The site on this hemerythrin domain-containing protein poses a problem of mixed chemistry: its helices expose greasy side chains among lysines and glutamates, and a binder must cover the former while accommodating the charges.

Target sequence: MTISEFFQKDHREIDAIFEAIPFEQPQLGTPAFEEFDRRLERHIIWEEEILFPGVCAKEPCLAQGPIQVMKLEHVEIRERKAASLACLRAGDGAAARRHAKAMLETLAAHNMKEEQILYPACDELLDESERLALLSRVRASGERKAGG

The starting design is a 65-residue minibinder that meets the site with two helices: MREEEESEISRERIRRLVRAFERRVKRYMRILASSEPSEGDRRQYREVIEFIEMFLPLLRRRLRD

Every structure and outcome here is computed, not measured. Mutations are always in the binder, and each mutant is built on the incumbent, the best design so far, and compared with it.

F21P and Y45W alter residues resting on target I117 and M112, respectively. Predicted binding after these mutations deteriorates sharply. Both contacts persist, but binder V48 loses target I117 and binder F55 loses target L118. Proline, lacking a backbone NH, probably distorts the first helix, though the bulkier tryptophan may contribute.

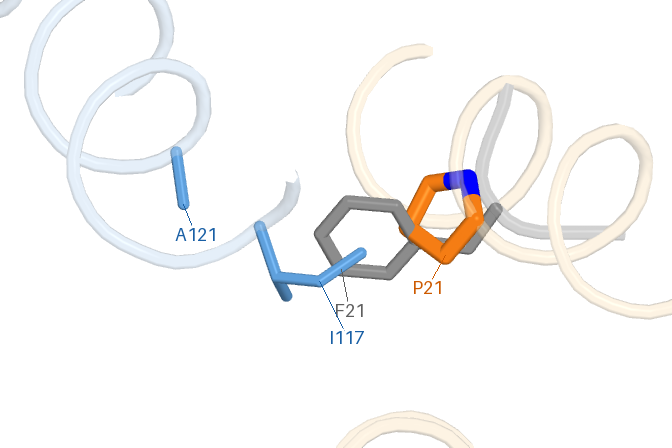
F21P beside target I117 and A121, with the old side chain gray, the new one orange and target residues blue. The close-ups each come from a single predicted structure, whose polar contacts are dashed; the text follows the consensus of the predictions, so the two can differ.

R24W, E47Q and F51L replace a hydrogen bond to target Q116, a salt bridge to target K113, and a ring lying across target P66, V69, M70, K113 and I117. Together they decrease predicted affinity. W24 packs without the hydrogen bond, Q47 hydrogen-bonds to K113, and L51 misses V69. Weaker polar pairing and reduced coverage are both plausible costs.

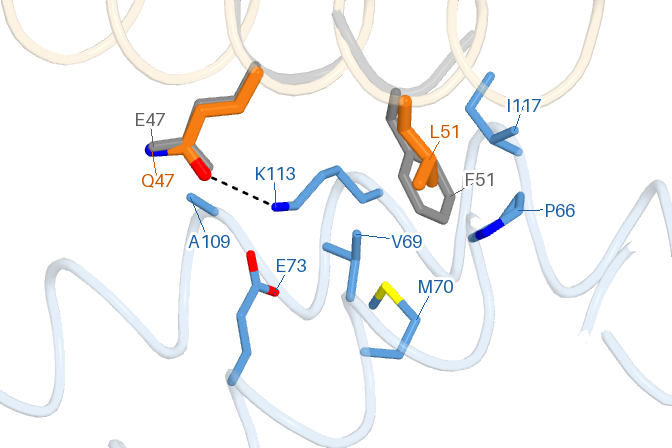
F51L and E47Q near target P66, V69, M70 and K113.

R13H and Q44F change an arginine touching target E124 and D127, close to the like-charged target K58, and a glutamine on target A109 and M112. Given both, the binder is predicted to bind no differently. H13 only grazes E124, F44 keeps both neighbours, and binder R16 loses its salt bridge to E124. Position 44 seems to accept a hydrophobe.

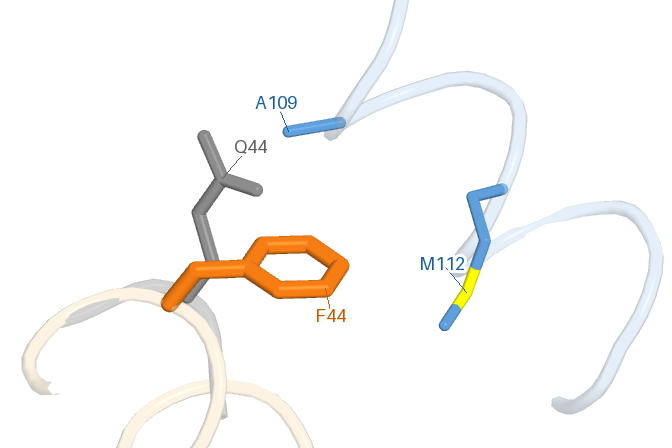
Q44F by target A109 and M112, with the old binder laid onto the new pose.

R24N and F51E revisit the partner of target Q116 and the ring over target P66, V69 and M70. In this variant, modelled recognition of the target is poorer. N24 hardly reaches Q116, and E51 retains only target K113 and I117. A carboxylate is probably a poor cover for the nonpolar patch.

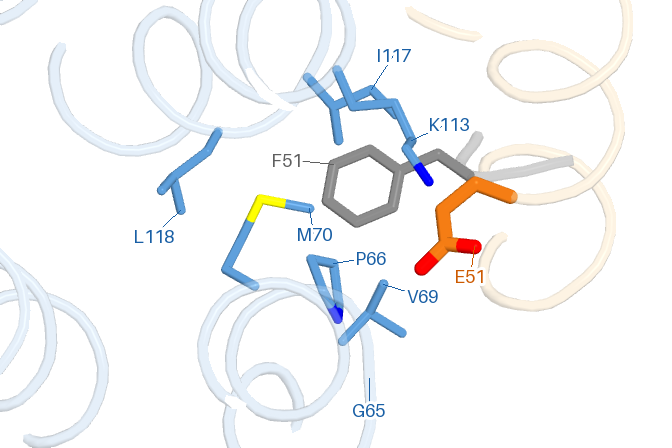
F51E facing target P66, V69, M70, K113 and I117.

R13Y and R24Q remove the arginines at target E124 and Q116. The pair greatly reduces predicted binding. Y13 scarcely meets E124, while Q24 still hydrogen-bonds to Q116 but no longer packs against it. Losing two positive charges near an acidic stretch may matter, although the contacts do not explain so large a drop.

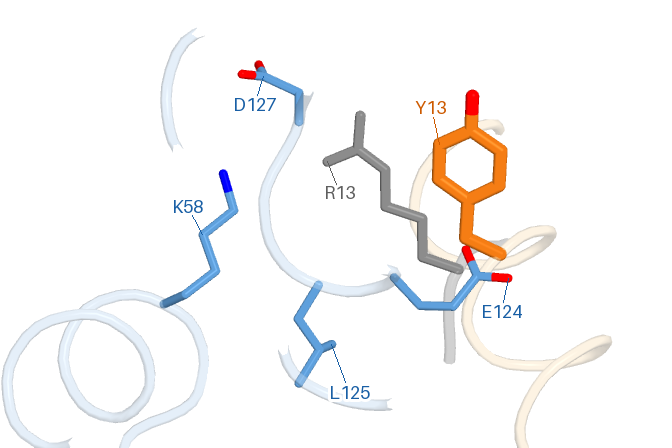
R13Y near target K58, E124 and D127.

R13K and Y28F alter the arginine near target K58 and E124 and a tyrosine that lies on target M112 and hydrogen-bonds to Q116. Predicted binding improves, and this mutant becomes the incumbent. K13 stays on E124 without approaching K58, F28 packs against M112 and Q116, and binder R24 switches to the Q116 backbone. Keeping the charge with less repulsion may help, but neither mutation is tested alone.

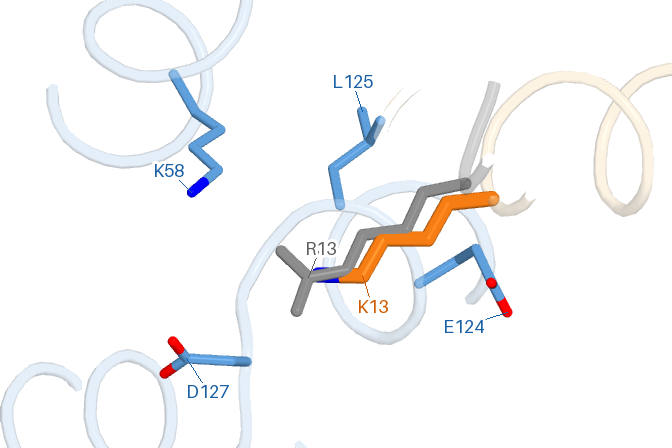
R13K among target K58, E124, L125 and D127.

F21Y and V48A change two residues on target I117, the valine also touching target M112 and K113. They leave predicted affinity essentially unaltered and are not kept. Y21 gains a hydrogen bond to the I117 backbone, while A48 only brushes its neighbours. A gain may be offsetting a loss.

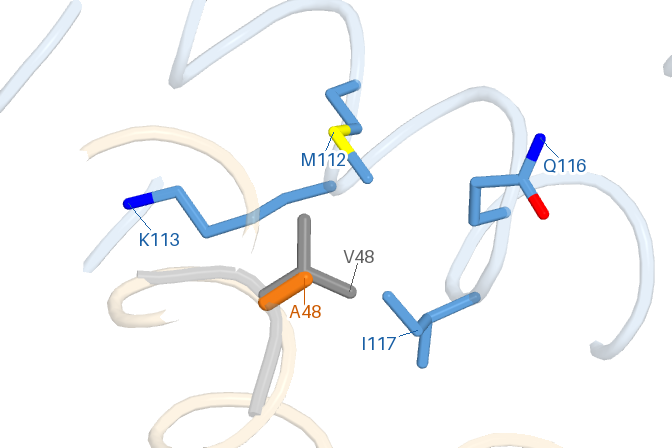
V48A opposite target M112, K113 and I117.

R24Y, E47K and L58I affect the bond to the target Q116 backbone, the bridge to target K113, and a leucine on target C61, L62 and P66. With them, the binder is predicted to bind worse. Y24 hydrogen-bonds to Q116, K47 makes little contact with K113, and I58 trades P66 for target E59. Setting lysine against lysine is one likely penalty.

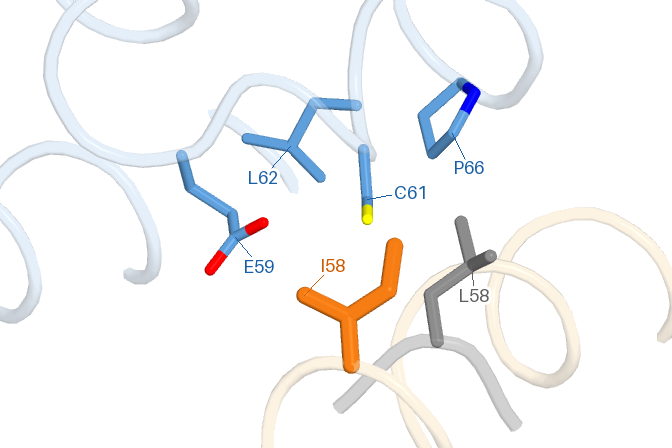
L58I beside target E59, C61, L62 and P66.

R27V and F51E replace an arginine that skims target Q116 and the ring on target P66, V69 and M70. Modelled recognition is poorer. V27 has no lasting contact, E51 abandons that patch, and binder F55 loses target L118 and A121. Two setbacks sharing F51E point to the glutamate, though it never appears alone.

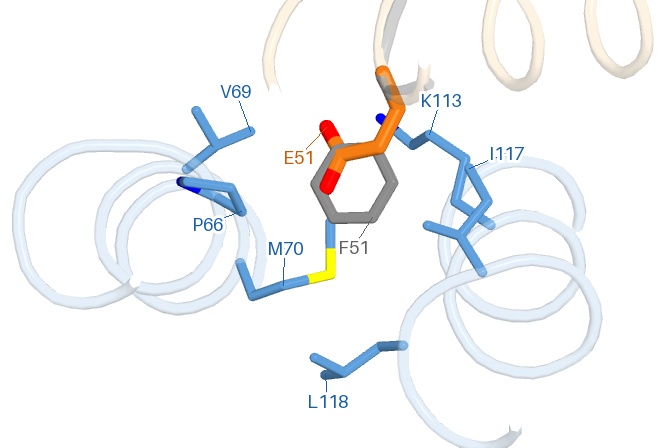
F51E near target P66, V69, M70 and L118.

Q44A, Y45F and I52Q alter residues on target A108 and A109, M112, and I117, respectively. They strongly reduce predicted binding. A44 touches A109 and M112, the other two keep their partners, and binder F28 leaves M112. These shifts explain little; a polar amide against the greasy I117 is a reasonable suspect.

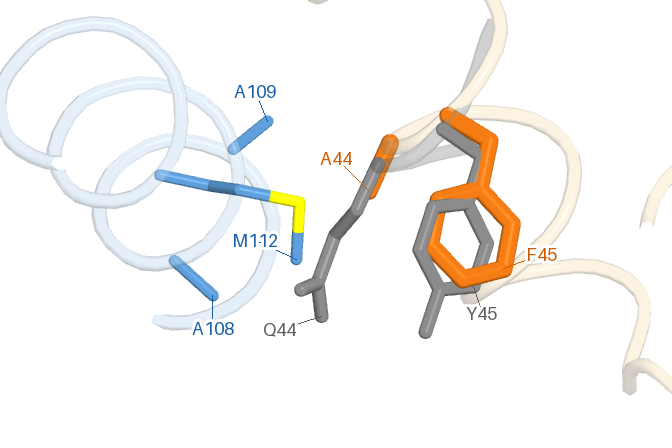
Q44A and Y45F by target A108, A109 and M112.

R24M, R27F and L58A change the arginines at target Q116 and the leucine on target C61, L62 and P66. Predicted binding deteriorates markedly. M24 packs on target Q116 and I117 without hydrogen bonding, F27 finds no stable partner, and A58 reaches only C61. Binder K13 and F28 also lose contacts, suggesting a widely loosened interface.

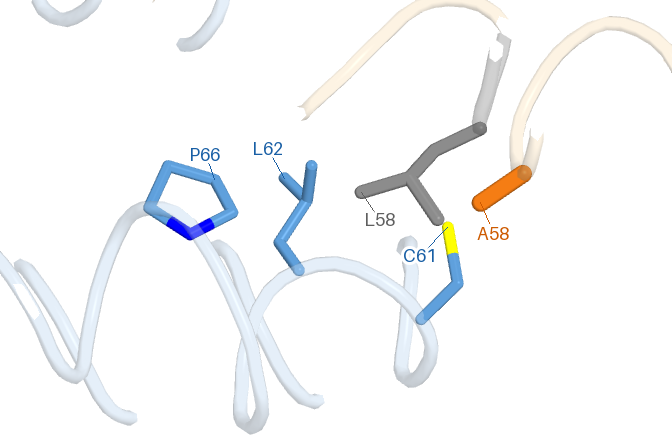
L58A opposite target C61, L62 and P66.

S10M, Q44I and F51Y modify a serine now without a steady partner, the glutamine on target A108 and A109, and the ring over target P66. They increase predicted affinity, and all three pass into the new incumbent. M10 reaches target K58, I44 covers target A109 and M112, and Y51 keeps the ring's packing while hydrogen-bonding to the P66 backbone. Binder R43 also bonds to the target E105 backbone. Added nonpolar coverage or the new bonds could be responsible.

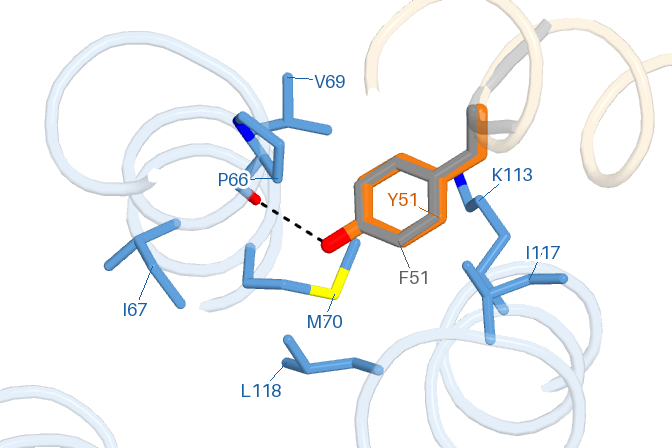
F51Y against target P66, V69, M70 and I117.

L17V, Y51F and L58S alter a leucine on target A121, E124 and L125, the tyrosine bonded to target P66, and the leucine on target C61 and P66. So mutated, the binder is predicted to bind worse. V17 keeps its neighbours, F51 loses only the hydrogen bond, and S58 lets go of P66. Shrinking the leucines plausibly thins the hydrophobic seal.

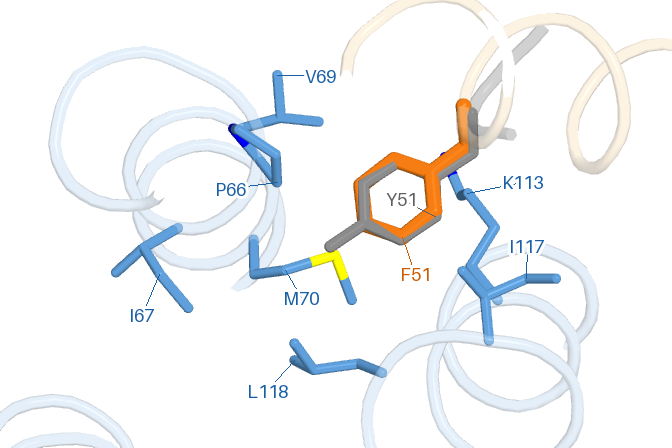
Y51F beside target P66, V69 and M70.

R16K and Y51F change the salt bridge partner of target E124 and, again, the tyrosine bonded to target P66. Modelled recognition is intact, and the incumbent stays. K16 preserves the bridge and F51 the packing. The hydroxyl thus seems dispensable, which shifts suspicion in the previous mutant toward L17V or L58S.

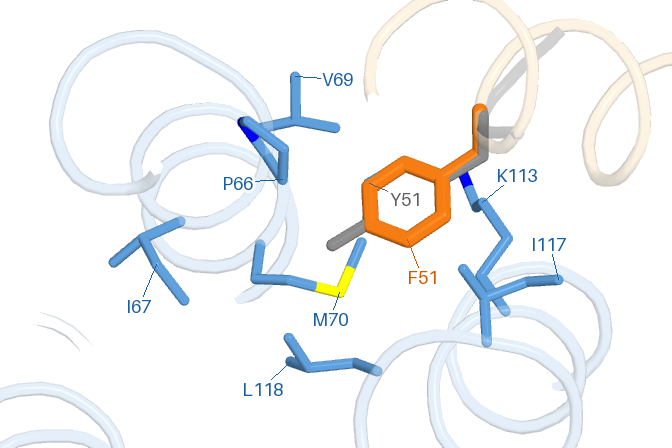
Y51F over target P66, M70, K113 and I117.

L17P, R24K and Y51R replace the leucine on target A121 and L125, the arginine bonded to target Q116, and the ring across target P66 and M70. They drastically reduce predicted binding. The complex cannot be placed reliably, so new contacts are unknown. A proline within a helix and a charge on the nonpolar patch are both credible causes.

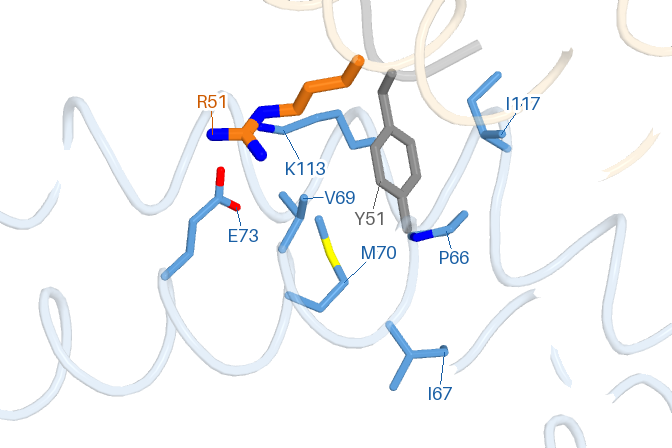
Y51R near target P66, M70 and K113, with the variant laid onto the earlier design's pose.

R43E, E47D and F55R alter the bond to the target E105 backbone, the bridge to target K113, and a ring contacting target L62, P66, I117, L118 and A121. Predicted binding deteriorates severely. E43 disengages, D47 keeps the bridge, and R55 holds only L62 and P66. Arginine probably fills this hydrophobic hollow badly, and E43 may be repelled by E105.

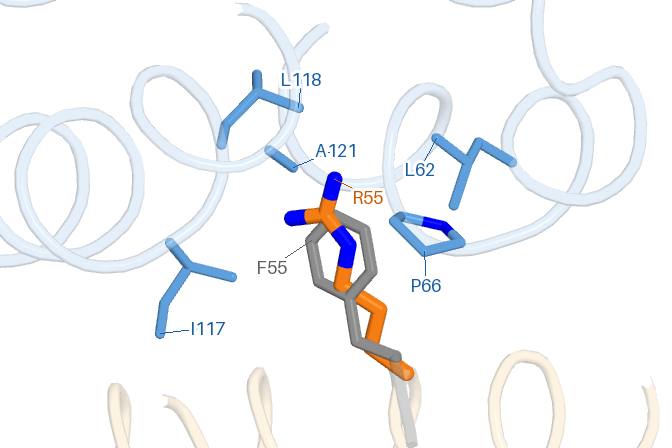
F55R facing target L62, P66, I117, L118 and A121.

L17F and E47D change the leucine on target A121, E124 and L125 and the glutamate that touches target A109 and pairs with K113. They decrease predicted affinity steeply. F17 keeps the same neighbours and D47 the bridge, though not A109; binder K13 and R43 lose their contacts. The ring may be too bulky, or aspartate, a poor helix former, may be at fault.

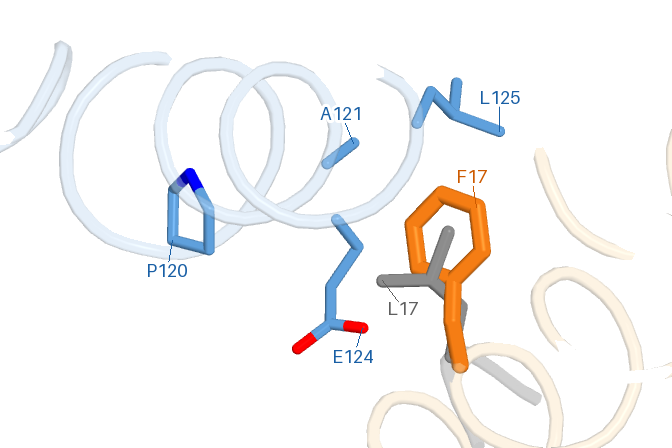
L17F against target A121, E124 and L125.

E4A and E47S replace a glutamate away from the interface and the one bridging to target K113. The binder is expected to bind no differently, so neither is kept. A4 stays clear of the target, and S47 hydrogen-bonds to K113. The salt bridge appears replaceable, perhaps because removing the charge also ends repulsion from nearby target E73.

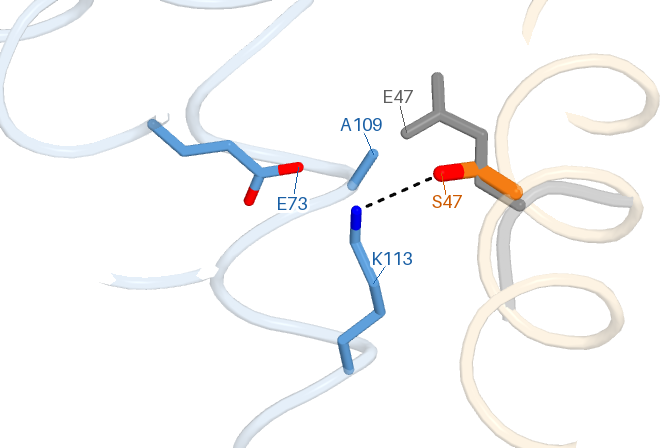
E47S near target E73, A109 and K113.

The best design carries S10M, R13K, Y28F, Q44I and F51Y, and is predicted to bind far better than the start, with a confidently modelled interface: MREEEESEIMREKIRRLVRAFERRVKRFMRILASSEPSEGDRRIYREVIEYIEMFLPLLRRRLRD

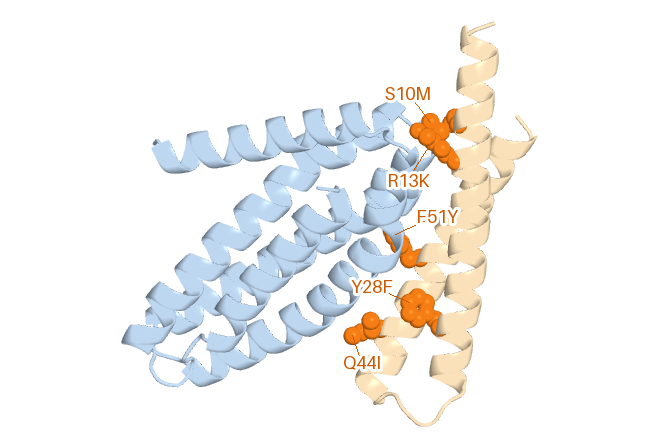
The final complex, with the target pale blue, the binder pale orange and side chains that differ from the start as orange spheres.

With the caution that mutations always come in groups, the predictions favor a hydrophobic centre on the binder: phenylalanine or tyrosine at 51 over target P66, V69 and M70, F55 against target I117 and L118, and I52 beside I117. Leucines at binder 17 and 58 flank it, on target A121 and L125 and on C61 and P66. Both improving mutants also add nonpolar character, with F28 in one and M10 and I44 in the other.

At the rim, the predictions favor positive side chains at binder 13 and 16 near target E124, arginine at 24 for target Q116, and glutamate or serine at 47 for target K113. They disfavor helical prolines, charges at binder 51 or 55, and small residues at 58, and more tentatively a polar residue at 52, a resized one at 17, or lysine or aspartate at 47.